Q: What surface of the target does this nanobody cover? The target is a DUF3828 domain-containing protein from Hymenobacter.

Target sequence: MKAKILRFLLLIGCLSTSPYYGVQAQNTSTDRQAIAMLKEFYVAYITASSEPPTTDALKKLAALPKKYCTAGLLRKINAQYQQGHLDADPFTQSQDVDLSWRNTLVVRRDVRGANFYSVTLGDDISRFKVVIQLTVLKQSNSFRISSIRSFKYKNF

Starting nanobody: QVQLQQSGGGLVQAGGSLRLSCAASGRTSSIKTSGWFRQAPGKEREFVGGIDGSGGRITYADSVRGRFTISRDDAKATVYLQMNSLKPEDTAVYYCATSPFDSWRGVAFGLAIWGQGTQVTVSS

The predicted pose of the binder on its target:
Amino acid sequence: MKAKILRFLLLIGCLSTSPYYGVQAQNTSTDRQAIAMLKEFYVAYITASSEPPTTDALKKLAALPKKYCTAGLLRKINAQYQQGHLDADPFTQSQDVDLSWRNTLVVRRDVRGANFYSVTLGDDISRFKVVIQLTVLKQSNSFRISSIRSFKYKNF
Amino acid sequence: QVQLQQSGGGLVQAGGSLRLSCAASGRTSSIKTSGWFRQAPGKEREFVGGIDGSGGRITYADSVRGRFTISRDDAKATVYLQMNSLKPEDTAVYYCATSPFDSWRGVAFGLAIWGQGTQVTVSS
Repeated sequence: MKAKILRFLLLIGCLSTSPYYGVQAQNTSTDRQAIAMLKEFYVAYITASSEPPTTDALKKLAALPKKYCTAGLLRKINAQYQQGHLDADPFTQSQDVDLSWRNTLVVRRDVRGANFYSVTLGDDISRFKVVIQLTVLKQSNSFRISSIRSFKYKNF
Repeated sequence: QVQLQQSGGGLVQAGGSLRLSCAASGRTSSIKTSGWFRQAPGKEREFVGGIDGSGGRITYADSVRGRFTISRDDAKATVYLQMNSLKPEDTAVYYCATSPFDSWRGVAFGLAIWGQGTQVTVSS
């Protein structure tokens, strides 16, 4: 199913729309807010993960998932860890964190459908580049990460 | 599950030395970062030092750098804290902790595992 884009304000010449045109996905107000939330989370998460583990740094780090994630996602991450199915940080797909990822962070709407987003860490110049696929759920007046692309890990 | 068993500690005079041990059991392959924290009476728990699993990087709090040494025996799944030149301000309950990531990000998900604590008391 291809996304349909309609720009009523501009009256783009004589153009009209059809339900099956191969139009580009456009960012809605909801998409812009979800993207802003994801950028906010990743900047904060990368920063806090790179700090020395002082008491204040650990408190900051512990507060981030509670603010930006659904409780269901956090329970799933914990369950995957308890089952031995989690061998890397699901938010970064890595064991390590590089502070420079804040400078190359890209967050975009994902073509798979509404509420899907992708986060790119690193770039082609660095030795690390990953694309993380997420969903975002609107809860009242806030946006929260509701799922992350999971990966399987062999267990003992 | 991972379980942590601490040993060592006790009473020592200023200038003395102690060695703490923290032995992990269970799914020890899930441990990526190990380290030591301490909590003095009436104070918040503070980081002492840690070692990550992928790079072997060791980080110390400024207050203990040069006096404390962290080491790890992977075969025994044990991390050690050698404390030299001890001062009265080093008096605290010392906790070992582990994380499944190369940083303490496991705390963010409630995945950090803590040892039971060992009292260290430095007199004079």

A: It covers helical surface around target Tyr45, Leu58, Leu61 and Tyr81, plus loops bearing Pro53, Asp89, Gln95 and Asp96. The binder's CDR3 loop makes most of the contacts, helped by its framework. Numbering runs sequentially along each chain, without an antibody scheme. All structures and binding outcomes here are computed, and none comes from an assay.

Q: Is the Asp102Arg/Phe109Ile candidate predicted to bind less or more avidly than the starting design?

A: More avidly, so both replacements carry forward. In CDR3, Arg102 still hydrogen-bonds to target Gln95 and adds a salt bridge to target Asp96, a charge match that aspartate cannot offer. Phe109 lies against target Tyr45, Pro65, Ile77 and Phe91, while the smaller Ile109 keeps only Pro65. The charge match may explain the gain, but the two effects are not separated.

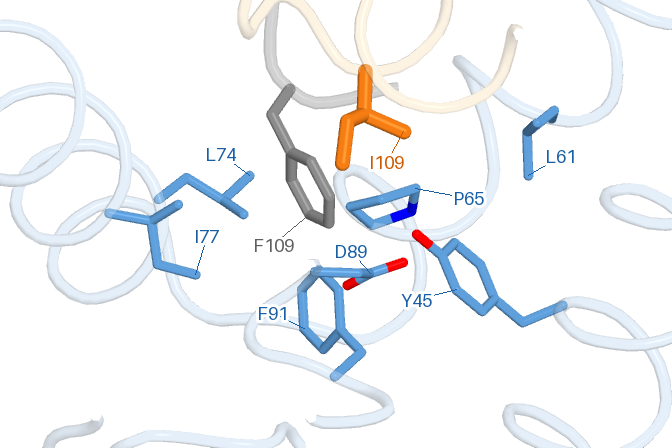
Phe109Ile near target Tyr45, Pro65 and Phe91, with the old side chain gray, the new one orange and target residues blue. Only one of the repeated predictions is pictured each time, with dashes for its possible hydrogen bonds; a bond that most other predictions lack is treated as absent in the text.

Q: What impact does Ser29Gly/Ser30Arg have on binding strength?

A: Predicted strength is essentially unaffected, and the pair is not kept. Neither CDR1 serine holds a lasting contact, nor does Gly29. Arg30 reaches target Asp87 with a salt bridge and the target Gly84 backbone with a hydrogen bond, perhaps only repaying the cost of immobilizing a flexible side chain.

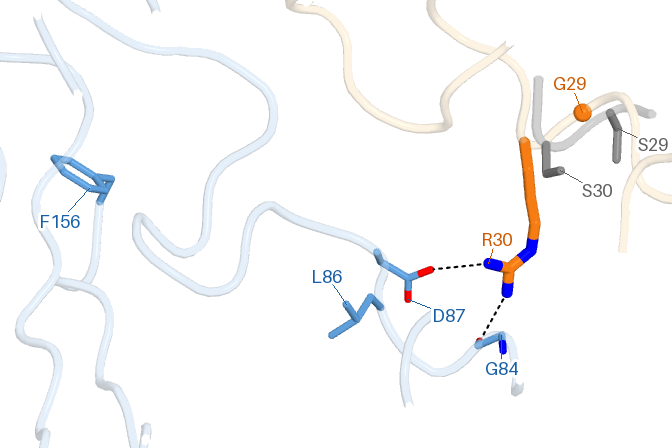
Ser29Gly/Ser30Arg with target Gly84, Leu86 and Asp87.

Q: How would you describe the impact of Thr59Ser/Phe101His?

A: Strongly negative, by prediction, so both are dropped. In CDR2, either residue 59 rests on target Pro53. In CDR3, Phe101 covers target Asp87 and Ala88, whereas His101 shifts to Ala88 and Asp89. The smaller, more polar ring may cover this loop less well, though Ser59 could share the blame.

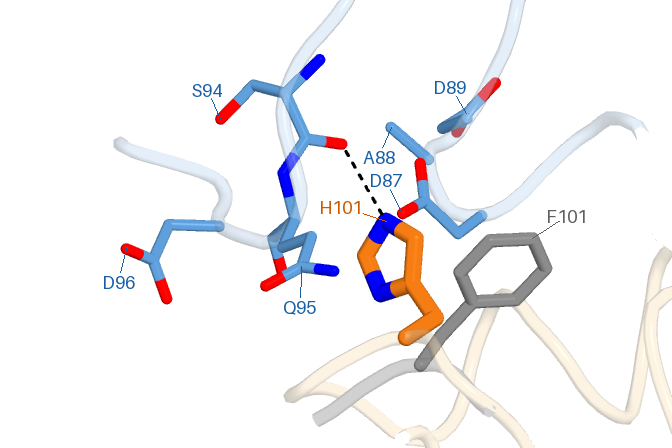
Phe101His beside target Asp87, Ala88 and Asp89.

Q: Should I expect Ala108Pro to leave binding intact, or change it?

A: Expect a large change for the worse, so alanine stays. At this CDR3 position, both residues meet target Leu58 and Leu61, and proline adds Ala62. Binder Phe47 loses a backbone hydrogen bond to target Thr55, among other shifts. Proline's rigid backbone may distort the loop, outweighing the extra contact.

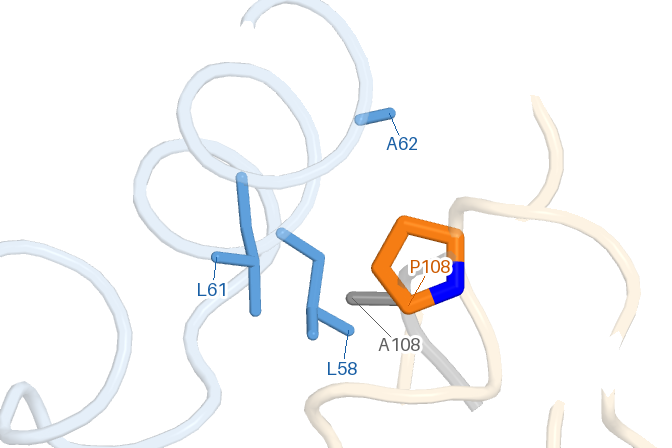
Ala108Pro against target Leu58, Leu61 and Ala62.

Q: How does Arg102Gly stack up against the best design so far?

A: Behind it in predicted binding, and arginine remains. Glycine preserves a backbone hydrogen bond with target Gln95 but gives up packing against it, along with the salt bridge to target Asp96. That suggests the side chain itself contributes.

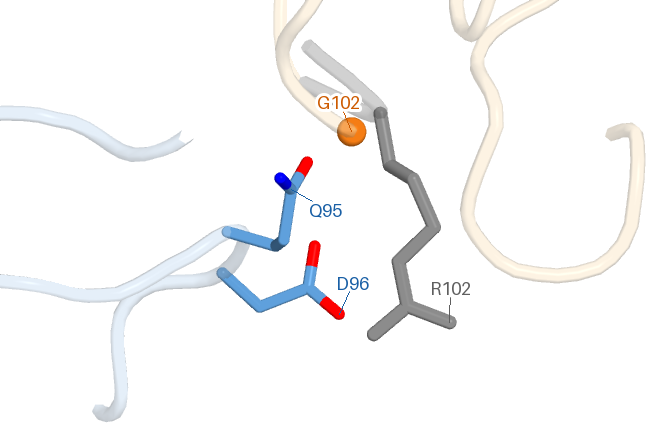
Arg102Gly beside target Gln95 and Asp96.

Q: Is Trp104Phe tolerated without loss of affinity?

A: Yes, with modelled affinity about unchanged, though it is not adopted. Either CDR3 ring lies against target Pro53. Aromatic faces pack well on proline, and the smaller one apparently suffices.

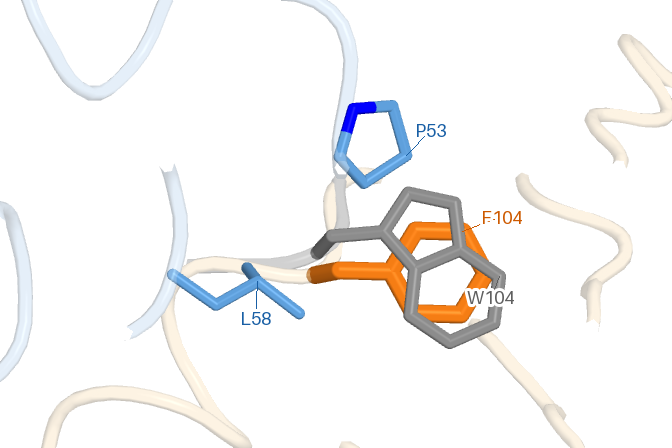
Trp104Phe with target Pro53 and Leu58.

Q: Does the Val107Ile candidate bind less or more avidly than the best design so far?

A: More avidly, as computed, and it carries forward. Neither residue at this CDR3 position touches the target consistently, so the contacts do not explain the gain.

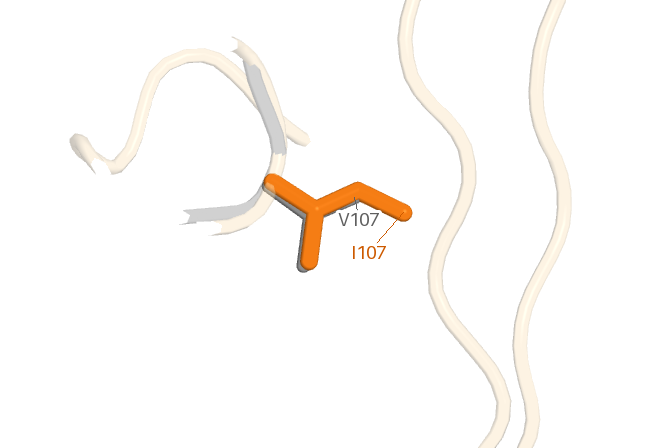
Val107Ile, with no target residue near enough to draw.

Q: What does Trp104Ile/Ala112Gly do to binding strength?

A: Predicted strength falls sharply, and the pair is discarded. Ile104 keeps target Pro53 and adds Leu58, while CDR3 residue 112 only grazes target Tyr81 either way. Binder Phe37 loses its packing on target Leu58, as does binder Arg105 on target Asp89. Losing the aromatic face, loosening the loop with glycine, or both could be responsible.

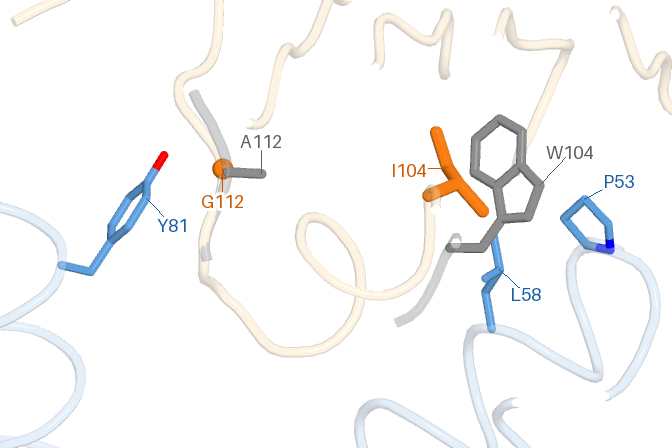
Trp104Ile/Ala112Gly with target Pro53, Leu58 and Tyr81.

Q: How would you describe the effect of Arg105Ala?

A: Positive, the prediction says, making this the best design so far. In CDR3, Arg105 presses on target Tyr45, Ser49 and Leu61, forms a salt bridge with Asp89 and hydrogen-bonds to the target backbone from Ser94 to Asp96. Alanine hardly reaches the target. However, binder Pro100, Arg102 and Ser103 all gain hydrogen bonds to target Gln95, so removing the bulk may let CDR3 settle against that loop.

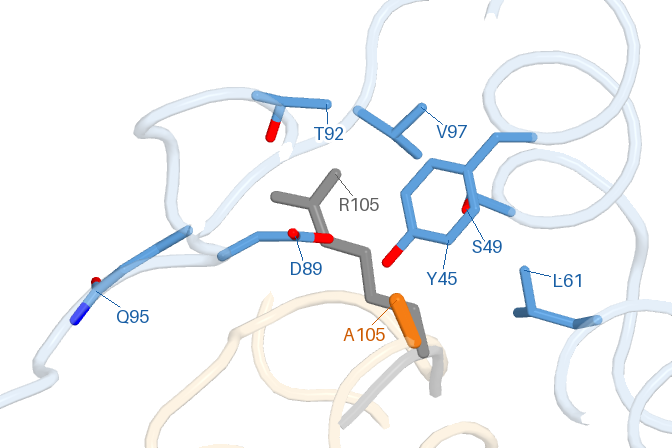
Arg105Ala among target Tyr45, Ser49, Leu61, Asp89 and Gln95.

Q: Would Ile109Phe/Ile113Val leave binding intact, or change it?

A: It is expected to change it for the worse, so both isoleucines stay. Ile109 now contacts target Leu61, Pro65 and Phe91, and phenylalanine adds Tyr45. Further along CDR3, Ile113 rests on target Tyr81, which the shorter valine only brushes. Crowding at 109 or poorer packing at 113 could account for the loss.

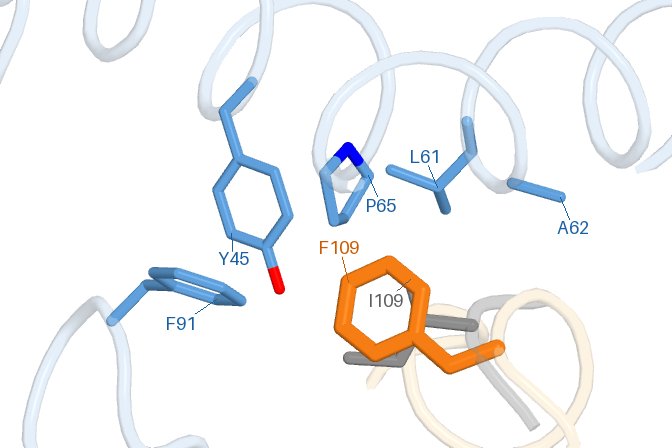
Ile109Phe among target Tyr45, Leu61, Pro65 and Phe91.

Q: Where does Ala112Ser stand against the best design so far?

A: Roughly level in computed binding, and alanine is retained. Both residues hydrogen-bond to target Tyr81 through the backbone, so the added hydroxyl seems to offer little.

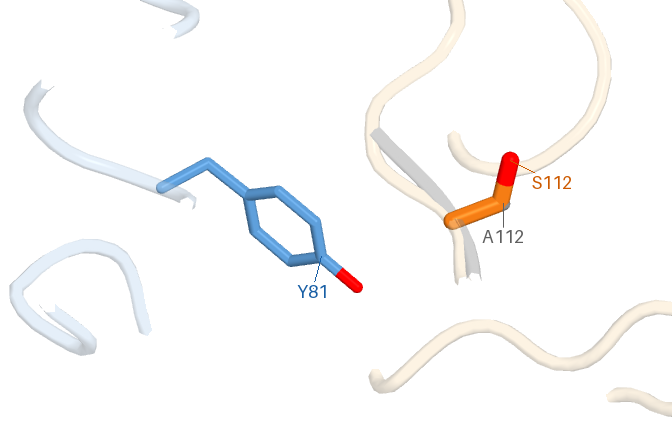
Ala112Ser beside target Tyr81.

Q: Is Phe101His alone tolerated without loss of affinity?

A: No, predicted affinity drops, and phenylalanine stays. Phe101 spans target Asp87, Ala88 and Asp89. Histidine moves toward target Gln95 and Asp96, hydrogen-bonding to Asp89 and the Gln95 backbone. Meanwhile binder Pro100 and Ser103 lose their bonds to target Gln95, and binder Ser54 its bond to Asp96. The new polar contacts appear to displace a better arrangement.

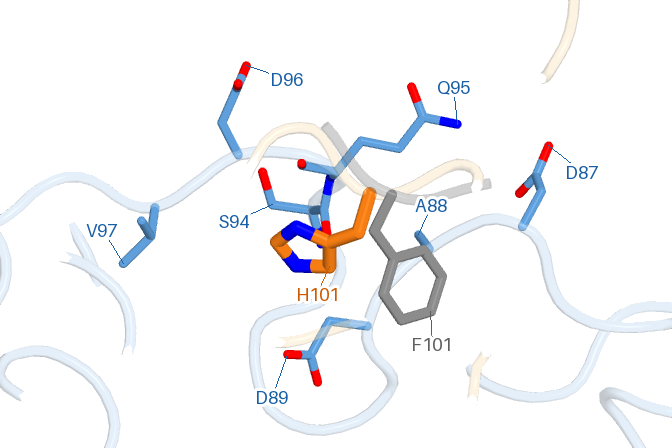
Phe101His near target Asp87, Asp89, Gln95 and Asp96.

Q: Would the Arg102Leu/Leu111Val candidate bind less or more avidly?

A: Less avidly in the prediction, so neither replacement is kept. Leu102 retains the backbone bond to target Gln95 but cannot make arginine's side-chain hydrogen bond or its salt bridge to target Asp96. In CDR3, Val111 keeps target Tyr81 while trading Ile77 and Pro90 for Leu86. The lost charge is a plausible cause, consistent with Arg102Gly, though valine may contribute.

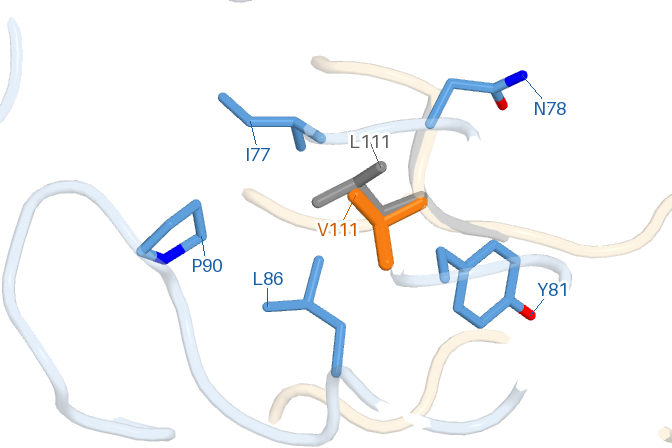
Leu111Val among target Ile77, Tyr81, Leu86 and Pro90.

Q: What is the impact of Trp104Phe/Leu111Ile on binding strength?

A: Modelled strength is about the same, and the best design so far stands. Phe104 takes over tryptophan's contact with target Pro53. Ile111, like valine, exchanges target Ile77 and Pro90 for Leu86. Some backbone hydrogen bonds to target Gln95 and Tyr81 disappear while binder Gln1 gains contact with Tyr81, which may partly compensate.

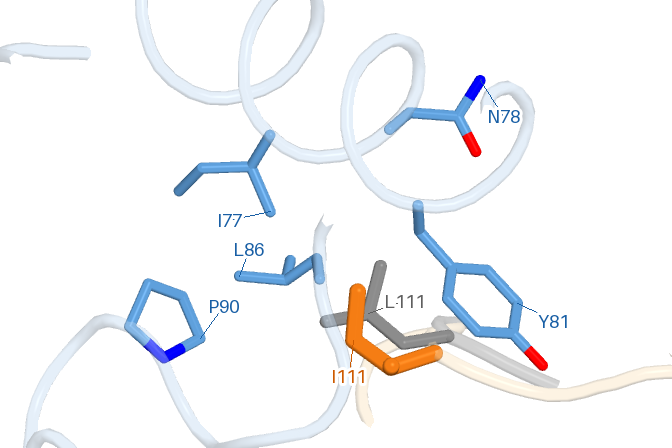
Leu111Ile among target Ile77, Tyr81, Leu86 and Pro90.

Q: How would you rate the effect of Ala105Ser?

A: Negligible, as predicted, so alanine stays. Serine hydrogen-bonds to target Asp89, which alanine only skims. That bond may merely replace those both groups would make with water.

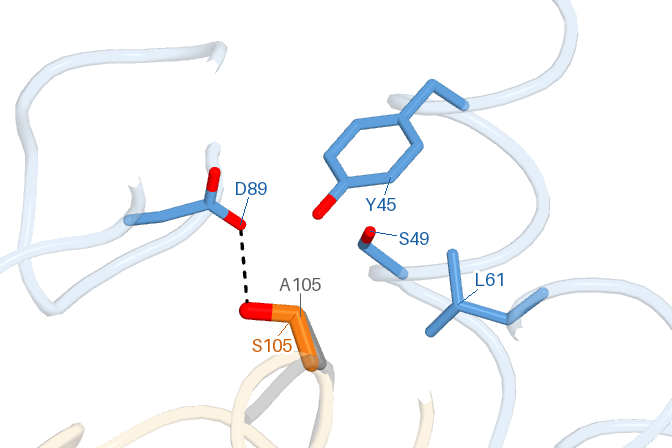
Ala105Ser near target Tyr45, Ser49, Leu61 and Asp89.

Q: Which design is best overall?

A: The one carrying Asp102Arg/Arg105Ala/Val107Ile/Phe109Ile. It is predicted to bind far better than the starting nanobody, and its interface is modelled with confidence.

Final sequence: QVQLQQSGGGLVQAGGSLRLSCAASGRTSSIKTSGWFRQAPGKEREFVGGIDGSGGRITYADSVRGRFTISRDDAKATVYLQMNSLKPEDTAVYYCATSPFRSWAGIAIGLAIWGQGTQVTVSS

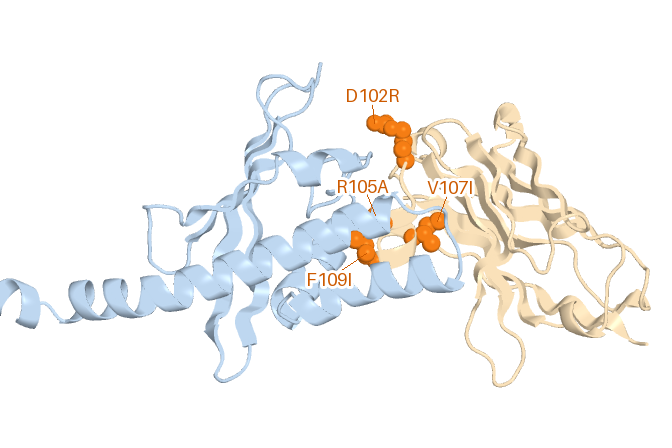
The whole final complex, with the target pale blue, the binder pale orange and side chains that differ from the start as orange spheres.

Q: What does this target want from a binder?

A: The predictions favor a CDR3 that bridges the target's acidic loop and its hydrophobic helical surface. Along the loop, they favor binder Phe101 over target Asp87 to Asp89, Arg102 paired with target Asp96, and a small residue at binder 105, apparently leaving room for backbone bonds to target Gln95.

On the helices, they favor compact nonpolar binder residues: Ala108 against target Leu58 and Leu61, Ile109 by target Pro65, and leucine or isoleucine at 111 with Ile113 around target Tyr81. The evidence at 109, 111 and 113 comes only from paired replacements. Binder 104 accepts tryptophan or phenylalanine against target Pro53, and binder Ile107 is preferred without an evident contact.

The predictions argue against proline at binder 108, histidine at 101 and removing the positive charge at 102, as well as combining isoleucine at 104 with glycine at 112. They also caution against adding contacts for their own sake, since a new bond can bring nothing or displace others.